The binder covers a broad, mostly helical surface on kinesin light chain from Rotaria, whose sequence here may represent a single domain. Along this surface, aromatic and aliphatic side chains alternate with lysines, arginines and a few acidic residues.

Target sequence: MGDYRKALEFYEKALKIRDKALPPNHPSLAGSHLNFAVCYERMGDYAEALNALKNAFQIQQKTFQEGNPNFALTYSWLGRVHRSMKDYSKALENFEKCLAIFQQTLPERHPHQAITYSNIGDVHQLLGDYEMSLSFHRKALDIQENVQCNPLECATTYINLGETYREMKDYPTALTYFQKGLQIRQNNLPKNHPDLAIIYHNLAKVYLATRQYSMAMKNVEQAVEIAQEKLPSNHPHLLDYKETFEKIQKKL

The starting design is a 65-residue minibinder with two helices: MSKEDLTKEEKLYLKYEKMIDDYGQKNLLRNASNDEYLGRYIDKNFSTIDNYEEALKELKEEEKQ

Modelled complex:
């Protein structure tokens, strides 16, 4: 909380200096408001985040024509803030506006479309629309594997697919995707990296659901160990991993 | 761009804020989509702000000479 307020003070001073140095409605002023929105969203101050995004949008409207790619970035953050507020209808509306801009302004199968497909897929998973979630995550994966493959991008999409199949209770398919993501992250990240803990936790949840309690405990212990070393004691991921640990412990 | 002159401190401030902006623009879409990317972005921003504070301290010490 203190670090976020320090960042807000930093961004506020930067905005004042930019206002002094730049013409009214300069596109960089919209960027300053996006920095505010990021901080407010992370603090859980969603009303302030939405207001900052409104300010960014108003500057962009005075500078750019409808359909300019800069609107896509603002729409993406509006989608995220509404997702955080659990307003999934508004989240989808904004992510779809983002996608429409990219479809009109970028080549087919551009990496930015892959990211937007993942955003839409994630919201559908939260809604329980699993077939739609799979459809959008597969679209993202198709781009990532065939156009500009970054192994870590593919790993993230594999985890998203694994999570969706786990929610569908298709545990063999979920395990396959989690193992694919694990292999990539192990090959590209240090062994105590927090992104590995995420996969260990997902594996633990599958093993718990399939009554493989020894394997579940092994994986959740790995996730907790990494998170305790690398994350603050109040980090949401660490708390989630400890909750899973307790559930598994009760089964042993 | 405005032709208003900026102080050395204001120029230093914008230098470090530009590092945040440049990194943020390259990752803004990903940061909206994924908490792992956002977490790394936020940690980098805090580190950049800390580096600014160190640079400001050095600038003020140089001006005392």

Binder helix 1 runs from the region of target Phe10, Ile17 and Arg18 to that of Trp77, Arg80 and Ile115. Helix 2 returns past target Asp195, Arg42 and Val38 to Lys6. All structures and binding outcomes below are computed predictions, and none has been checked by experiment. Each mutant is made from and compared with the baseline, the best design up to that point.

## Mutant 1: Asn31Ala

Binder Asn31, near the end of helix 1, hydrogen bonds through its backbone to target Arg80. Its replacement with alanine is predicted to boost binding greatly, and the mutant becomes the baseline. Ala31 only grazes target Trp77 and Arg80, so new contacts do not explain the gain. Alanine favors a helix more than asparagine does and may steady this end of helix 1.

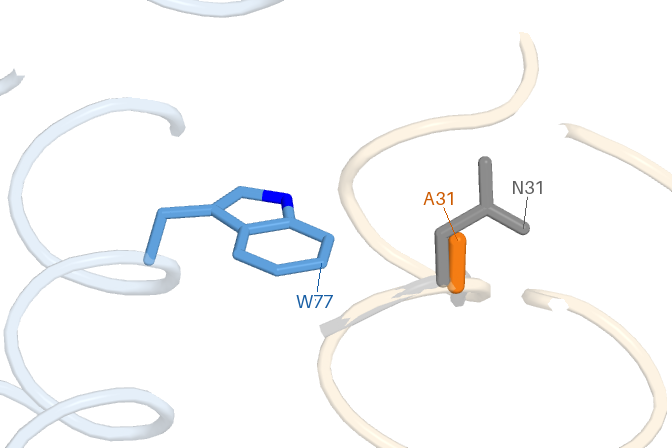
Asn31Ala beside target Trp77, with the old side chain in gray, the new one in orange and the target in blue. These views use one predicted model apiece and draw its polar contacts as dashes; the description keeps to bonds found in a majority of the models.

## Mutant 2: Ser33Ala

At the end of helix 1, binder Ser33 lightly contacts target Arg83, Ile115, Asn119 and Asp122. With alanine here, predicted binding is essentially unchanged, and the baseline stands. Ala33 keeps marginal contact with all but Arg83, suggesting that the hydroxyl contributes little.

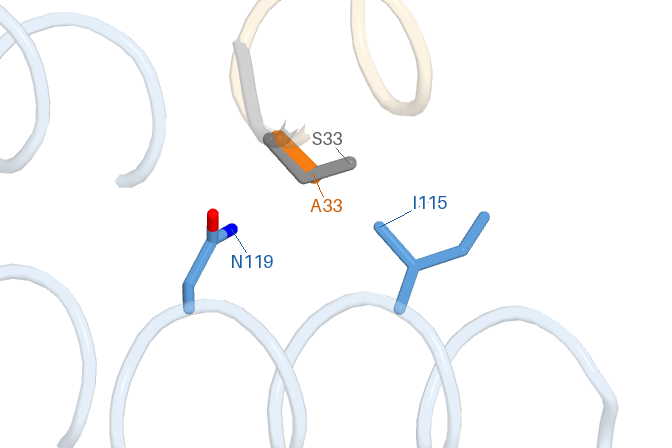
Ser33Ala near target Ile115 and Asn119.

## Mutant 3: Ile49Trp

Binder Ile49, in helix 2, rests against target Lys6, Ala7 and Phe10. The tryptophan mutant is predicted to bind worse and is set aside. Trp49 retains only Phe10, and contacts are also lost along helix 1, including that of binder Ile20 with target Tyr11. The indole is probably too bulky for the space that isoleucine fills.

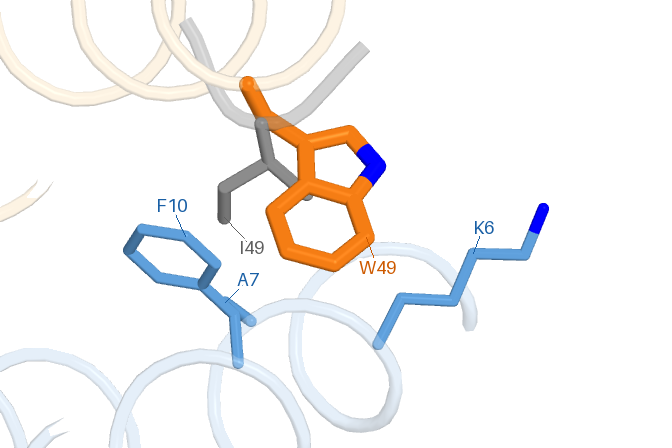
Ile49Trp with target Lys6, Ala7 and Phe10.

## Mutant 4: Asn45Leu

Binder Asn45, in helix 2, hydrogen bonds to target Tyr11. Leucine is predicted to be neutral and is not retained. It lies against target Ala7 and Tyr11, while binder Glu36, Arg40 and Ile42 lose their respective contacts with target Ile198, Asp195 and Val38. The added nonpolar contact may simply offset what is given up.

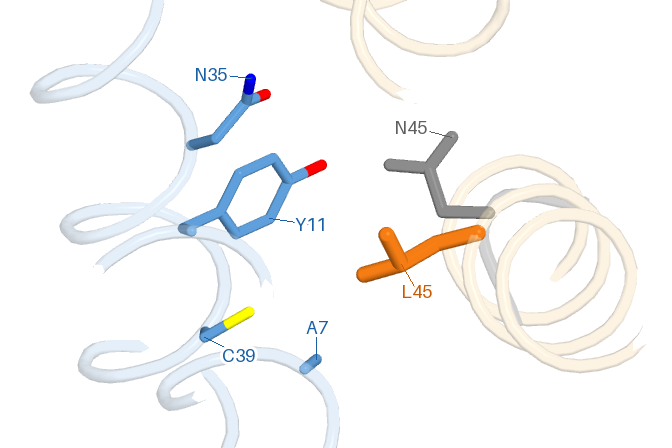
Asn45Leu among target Ala7, Tyr11, Asn35 and Cys39.

## Mutant 5: Lys18Glu

This replacement reverses the charge of binder Lys18, a helix 1 residue at the edge of contact with target Arg18. The calculation shows no clear preference, so lysine stays. Although its charge is complementary, Glu18 forms no salt bridge with the arginine, and binder Asp21 loses its own. Opposite charge without close pairing appears to add little.

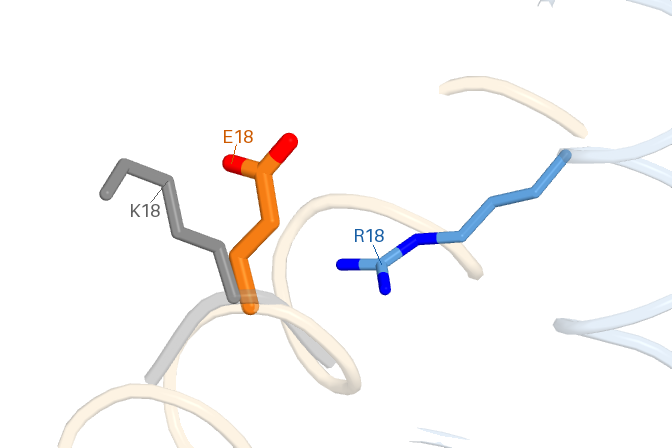
Lys18Glu beside target Arg18.

## Mutant 6: Tyr41Arg

In helix 2, binder Tyr41 lies against target Val38 and hydrogen bonds to target Asn35. Arginine is strongly disfavored by the calculation and is dropped. Arg41 makes no lasting contact with the target. The likely cost is the loss of a ring covering Val38, perhaps compounded by placing positive charge near a surface already rich in arginine.

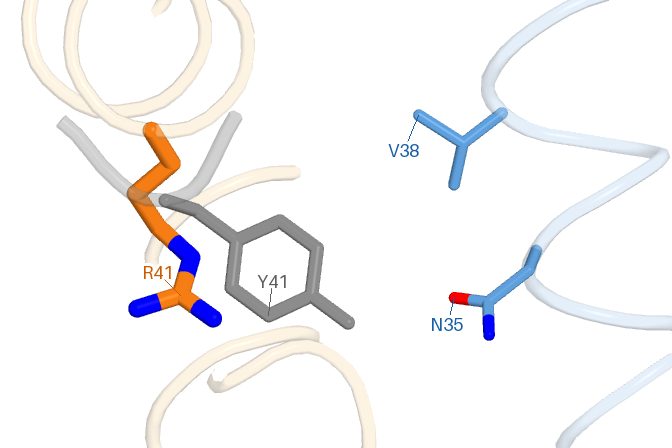
Tyr41Arg with target Asn35 and Val38.

## Mutant 7: Asn34Tyr

Binder Asn34 links the helices and brushes target Arg80 and Thr156. Predicted binding is sharply reduced with tyrosine, and the baseline is kept. Yet Tyr34 gains contacts, packing against target Trp77 and Arg80 and hydrogen bonding to the latter. Binder Glu36 and Ile42 lose packing, but the same losses are tolerated in mutant 4, so the contacts do not explain the result. One possibility is that the turn needs a backbone shape that asparagine adopts more readily.

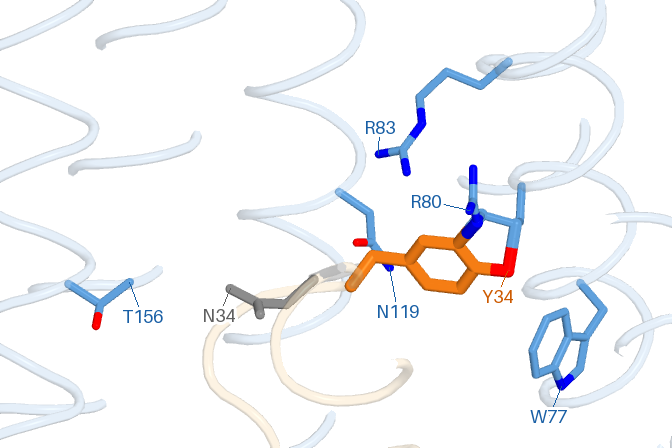
Asn34Tyr with target Trp77, Arg80, Arg83, Asn119 and Thr156.

## Mutant 8: Ala31Lys + Ala32Gly

Binder Ala31 has only slight contact with target Trp77 and Arg80. Its neighbor Ala32 nestles against target Ser76, Trp77 and Arg80, with a backbone hydrogen bond to Arg80. The double replacement is predicted to be highly deleterious and is discarded. The binder cannot be placed reliably on the target, so no new contacts can be assigned. Glycine may remove packing and loosen the helix, and lysine may repel Arg80, but their effects cannot be separated.

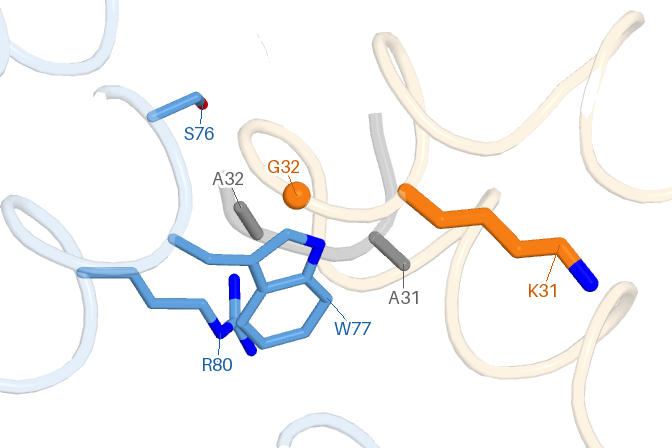
Ala31Lys + Ala32Gly near target Ser76, Trp77 and Arg80.

## Mutant 9: Asp21Gly

Binder Asp21, midway along helix 1, forms a salt bridge with target Arg18. The glycine mutant is predicted to bind about as well as the baseline and is not adopted. Gly21 has no persistent target contact. The bridge seems dispensable, possibly because binder Glu17 can also pair with that arginine.

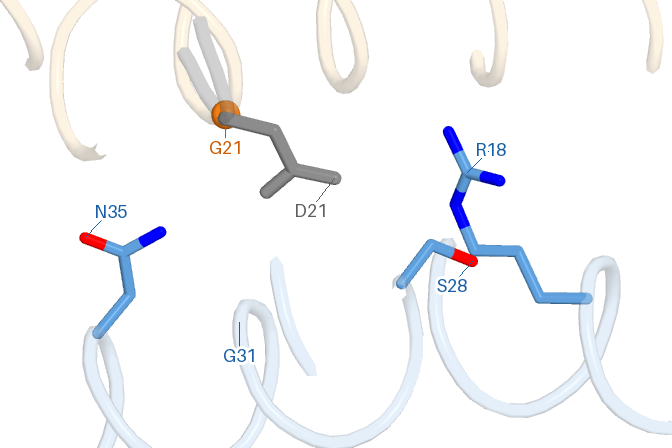
Asp21Gly with target Arg18, Ser28, Gly31 and Asn35.

## Mutant 10: Gly24Leu

Binder Gly24, in helix 1, is just within reach of target Leu73. Leucine leaves predicted binding about the same, and the baseline holds. Leu24 meets target Gly31 and Leu34, but binder Leu28 exchanges target Leu73 for Leu34, and binder Asp21 loses its salt bridge. The larger side chain appears to redistribute contacts without net benefit.

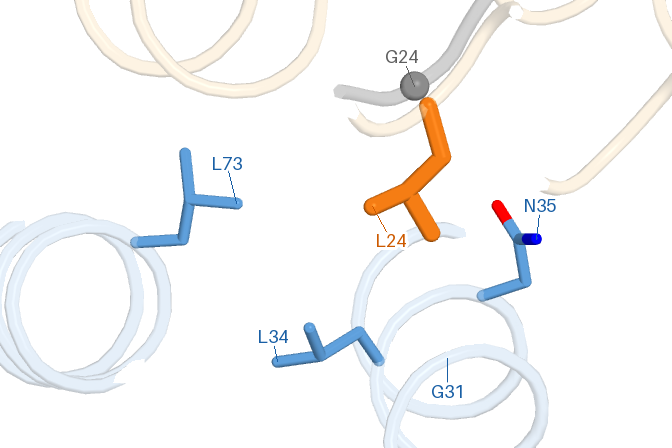
Gly24Leu among target Gly31, Leu34, Asn35 and Leu73.

## Mutant 11: Asp43Glu

Binder Asp43, in helix 2, has no stable partner on the target. Lengthening it to glutamate is predicted to be neutral, and aspartate stays. Glu43 also finds no partner, consistent with a conservative change outside the interface.

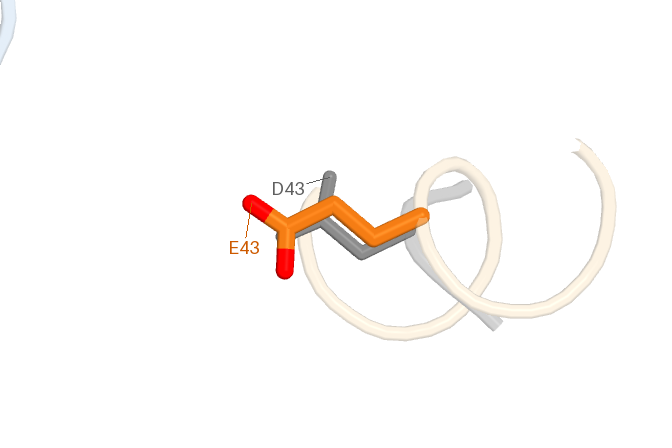
Asp43Glu, with no target residue near enough to be drawn.

## Mutant 12: Asp50Lys

Binder Asp50, in helix 2, forms a salt bridge with target Lys6. Predicted binding is effectively unchanged by the charge reversal, which is not carried forward. Lys50 does not engage the target, and binder Ile49 loses contact with Lys6, while binder Glu9 gains a bridge to target Lys13. That gain may compensate, or binder Glu53 may suffice as a partner for Lys6.

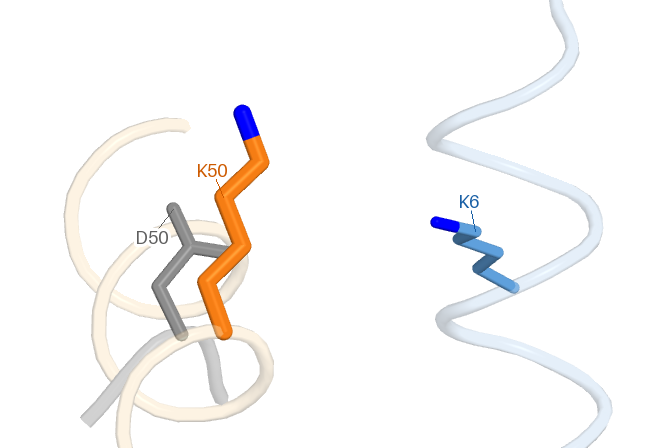
Asp50Lys beside target Lys6.

## Mutant 13: Leu28His

Binder Leu28, in helix 1, sits against target Leu73 and Trp77, and its backbone hydrogen bonds to Trp77. Histidine is predicted to diminish binding severely and is rejected. His28 only skims target His112, and the binder shifts position. Some contacts form elsewhere, but binder Leu29 leaves target Phe102 and His112, and binder Ile20 leaves target Tyr11. The polar ring probably suits this nonpolar patch poorly and unseats the neighboring leucine too.

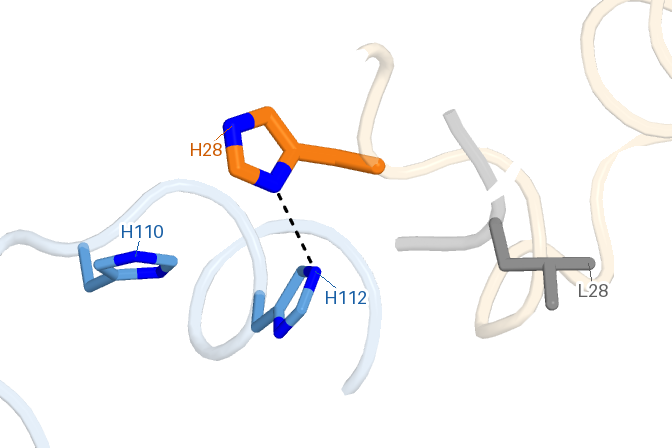
Leu28His near target His110 and His112, with the old binder superimposed on the new pose.

## Mutant 14: Tyr52Phe

Binder Tyr52, late in helix 2, contacts target Phe10. The phenylalanine mutant is predicted to bind better and becomes the baseline, with Ala31 retained. Phe52 keeps the contact, and binder Tyr16 now also rests on Phe10, although binder Ile42 loses contact with target Tyr4. Removing the hydroxyl may let the aromatic rings settle together with less polar surface to bury.

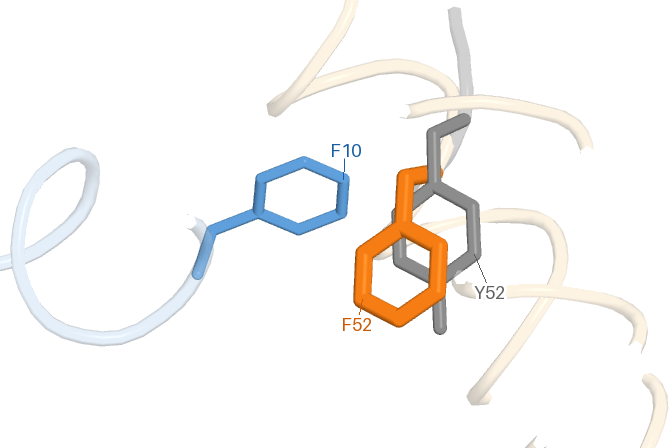
Tyr52Phe beside target Phe10.

## Mutant 15: Lys18Asp + Gly39Asp

Binder Lys18 in helix 1 and Gly39 in helix 2 make only glancing contact with target Arg18 and Arg42, respectively. Replacing both with aspartate is predicted to be beneficial, and the pair joins the baseline. Each aspartate forms a salt bridge with its nearby arginine. Helix 1 also gains contacts with target Ala14, Ala21 and Asn35, while binder Ile20 loses target Phe10. Better charge matching is the likely reason, but neither replacement is tested alone. The neutral Lys18Glu mutant suggests that simply making binder position 18 acidic is not enough.

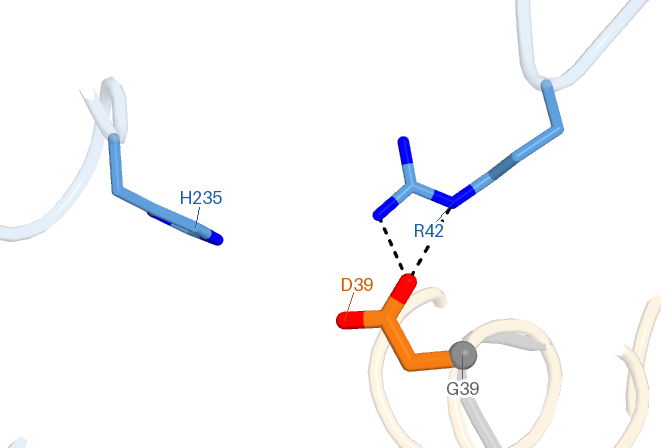
Gly39Asp with target Arg42 and His235.

## Mutant 16: Asn45Leu

In the present baseline, binder Asn45 makes only faint contact with target Tyr11. Leucine is again predicted to be neutral, and the baseline stands. Leu45 packs against Tyr11, and binder Ile20 and Ile42 regain target Phe10 and Tyr4. However, binder Glu17 loses its hydrogen bond to target Asn35, and binder Phe46 and Glu53 lose packing with target Ala7 and Lys6. Gains and losses seem to balance in both backgrounds.

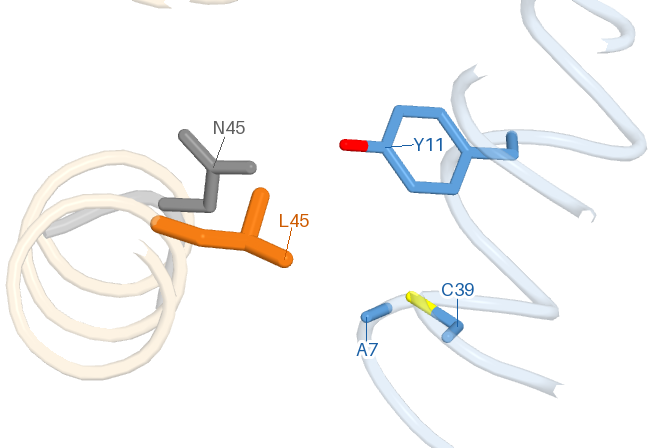
Asn45Leu with target Ala7, Tyr11 and Cys39.

## Final design and target preferences

The best design overall is Lys18Asp + Asn31Ala + Gly39Asp + Tyr52Phe. It is predicted to bind far better than the starting design, and its interface is modelled with confidence.

Final sequence: MSKEDLTKEEKLYLKYEDMIDDYGQKNLLRAASNDEYLDRYIDKNFSTIDNFEEALKELKEEEKQ

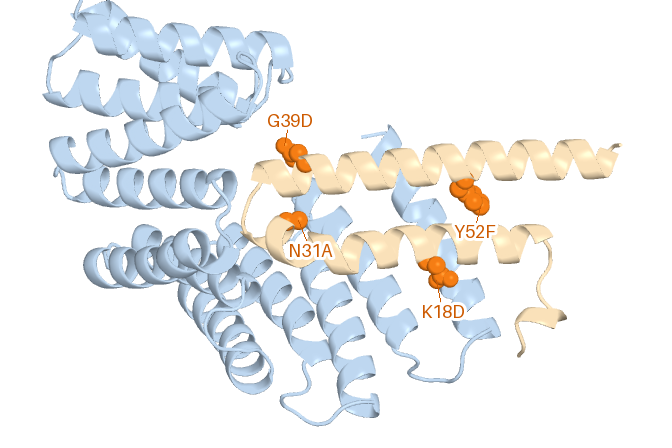
The whole final complex, with the target in pale blue, the binder in pale orange and the side chains that differ from the start as orange spheres.

The predictions favor a close nonpolar fit at the end of helix 1. Binder Leu28 and Leu29 cover target Leu73, Trp77, Phe102 and Ile115, while the small, helix-forming Ala31 and Ala32 offer their backbones to target Arg80. In the adjoining turn, asparagine is preferred to tyrosine at binder position 34. Along helix 2, the calculation favors tyrosine at 41 against target Val38, and isoleucine at 49 and phenylalanine at 52 around target Phe10, where binder Tyr13 and Tyr16 also gather.

Acidic side chains facing the target's arginines are favored too, as with the binder's Asp18 and Asp39 taken together, although the salt bridges from its Asp21 and Asp50 appear individually dispensable. Binder positions 24, 33, 43 and 45 tolerate the replacements tried, without predicted gain. The predictions argue against histidine at 28, arginine at 41, bulky rings at 34 or 49, and lysine at 31 combined with glycine at 32.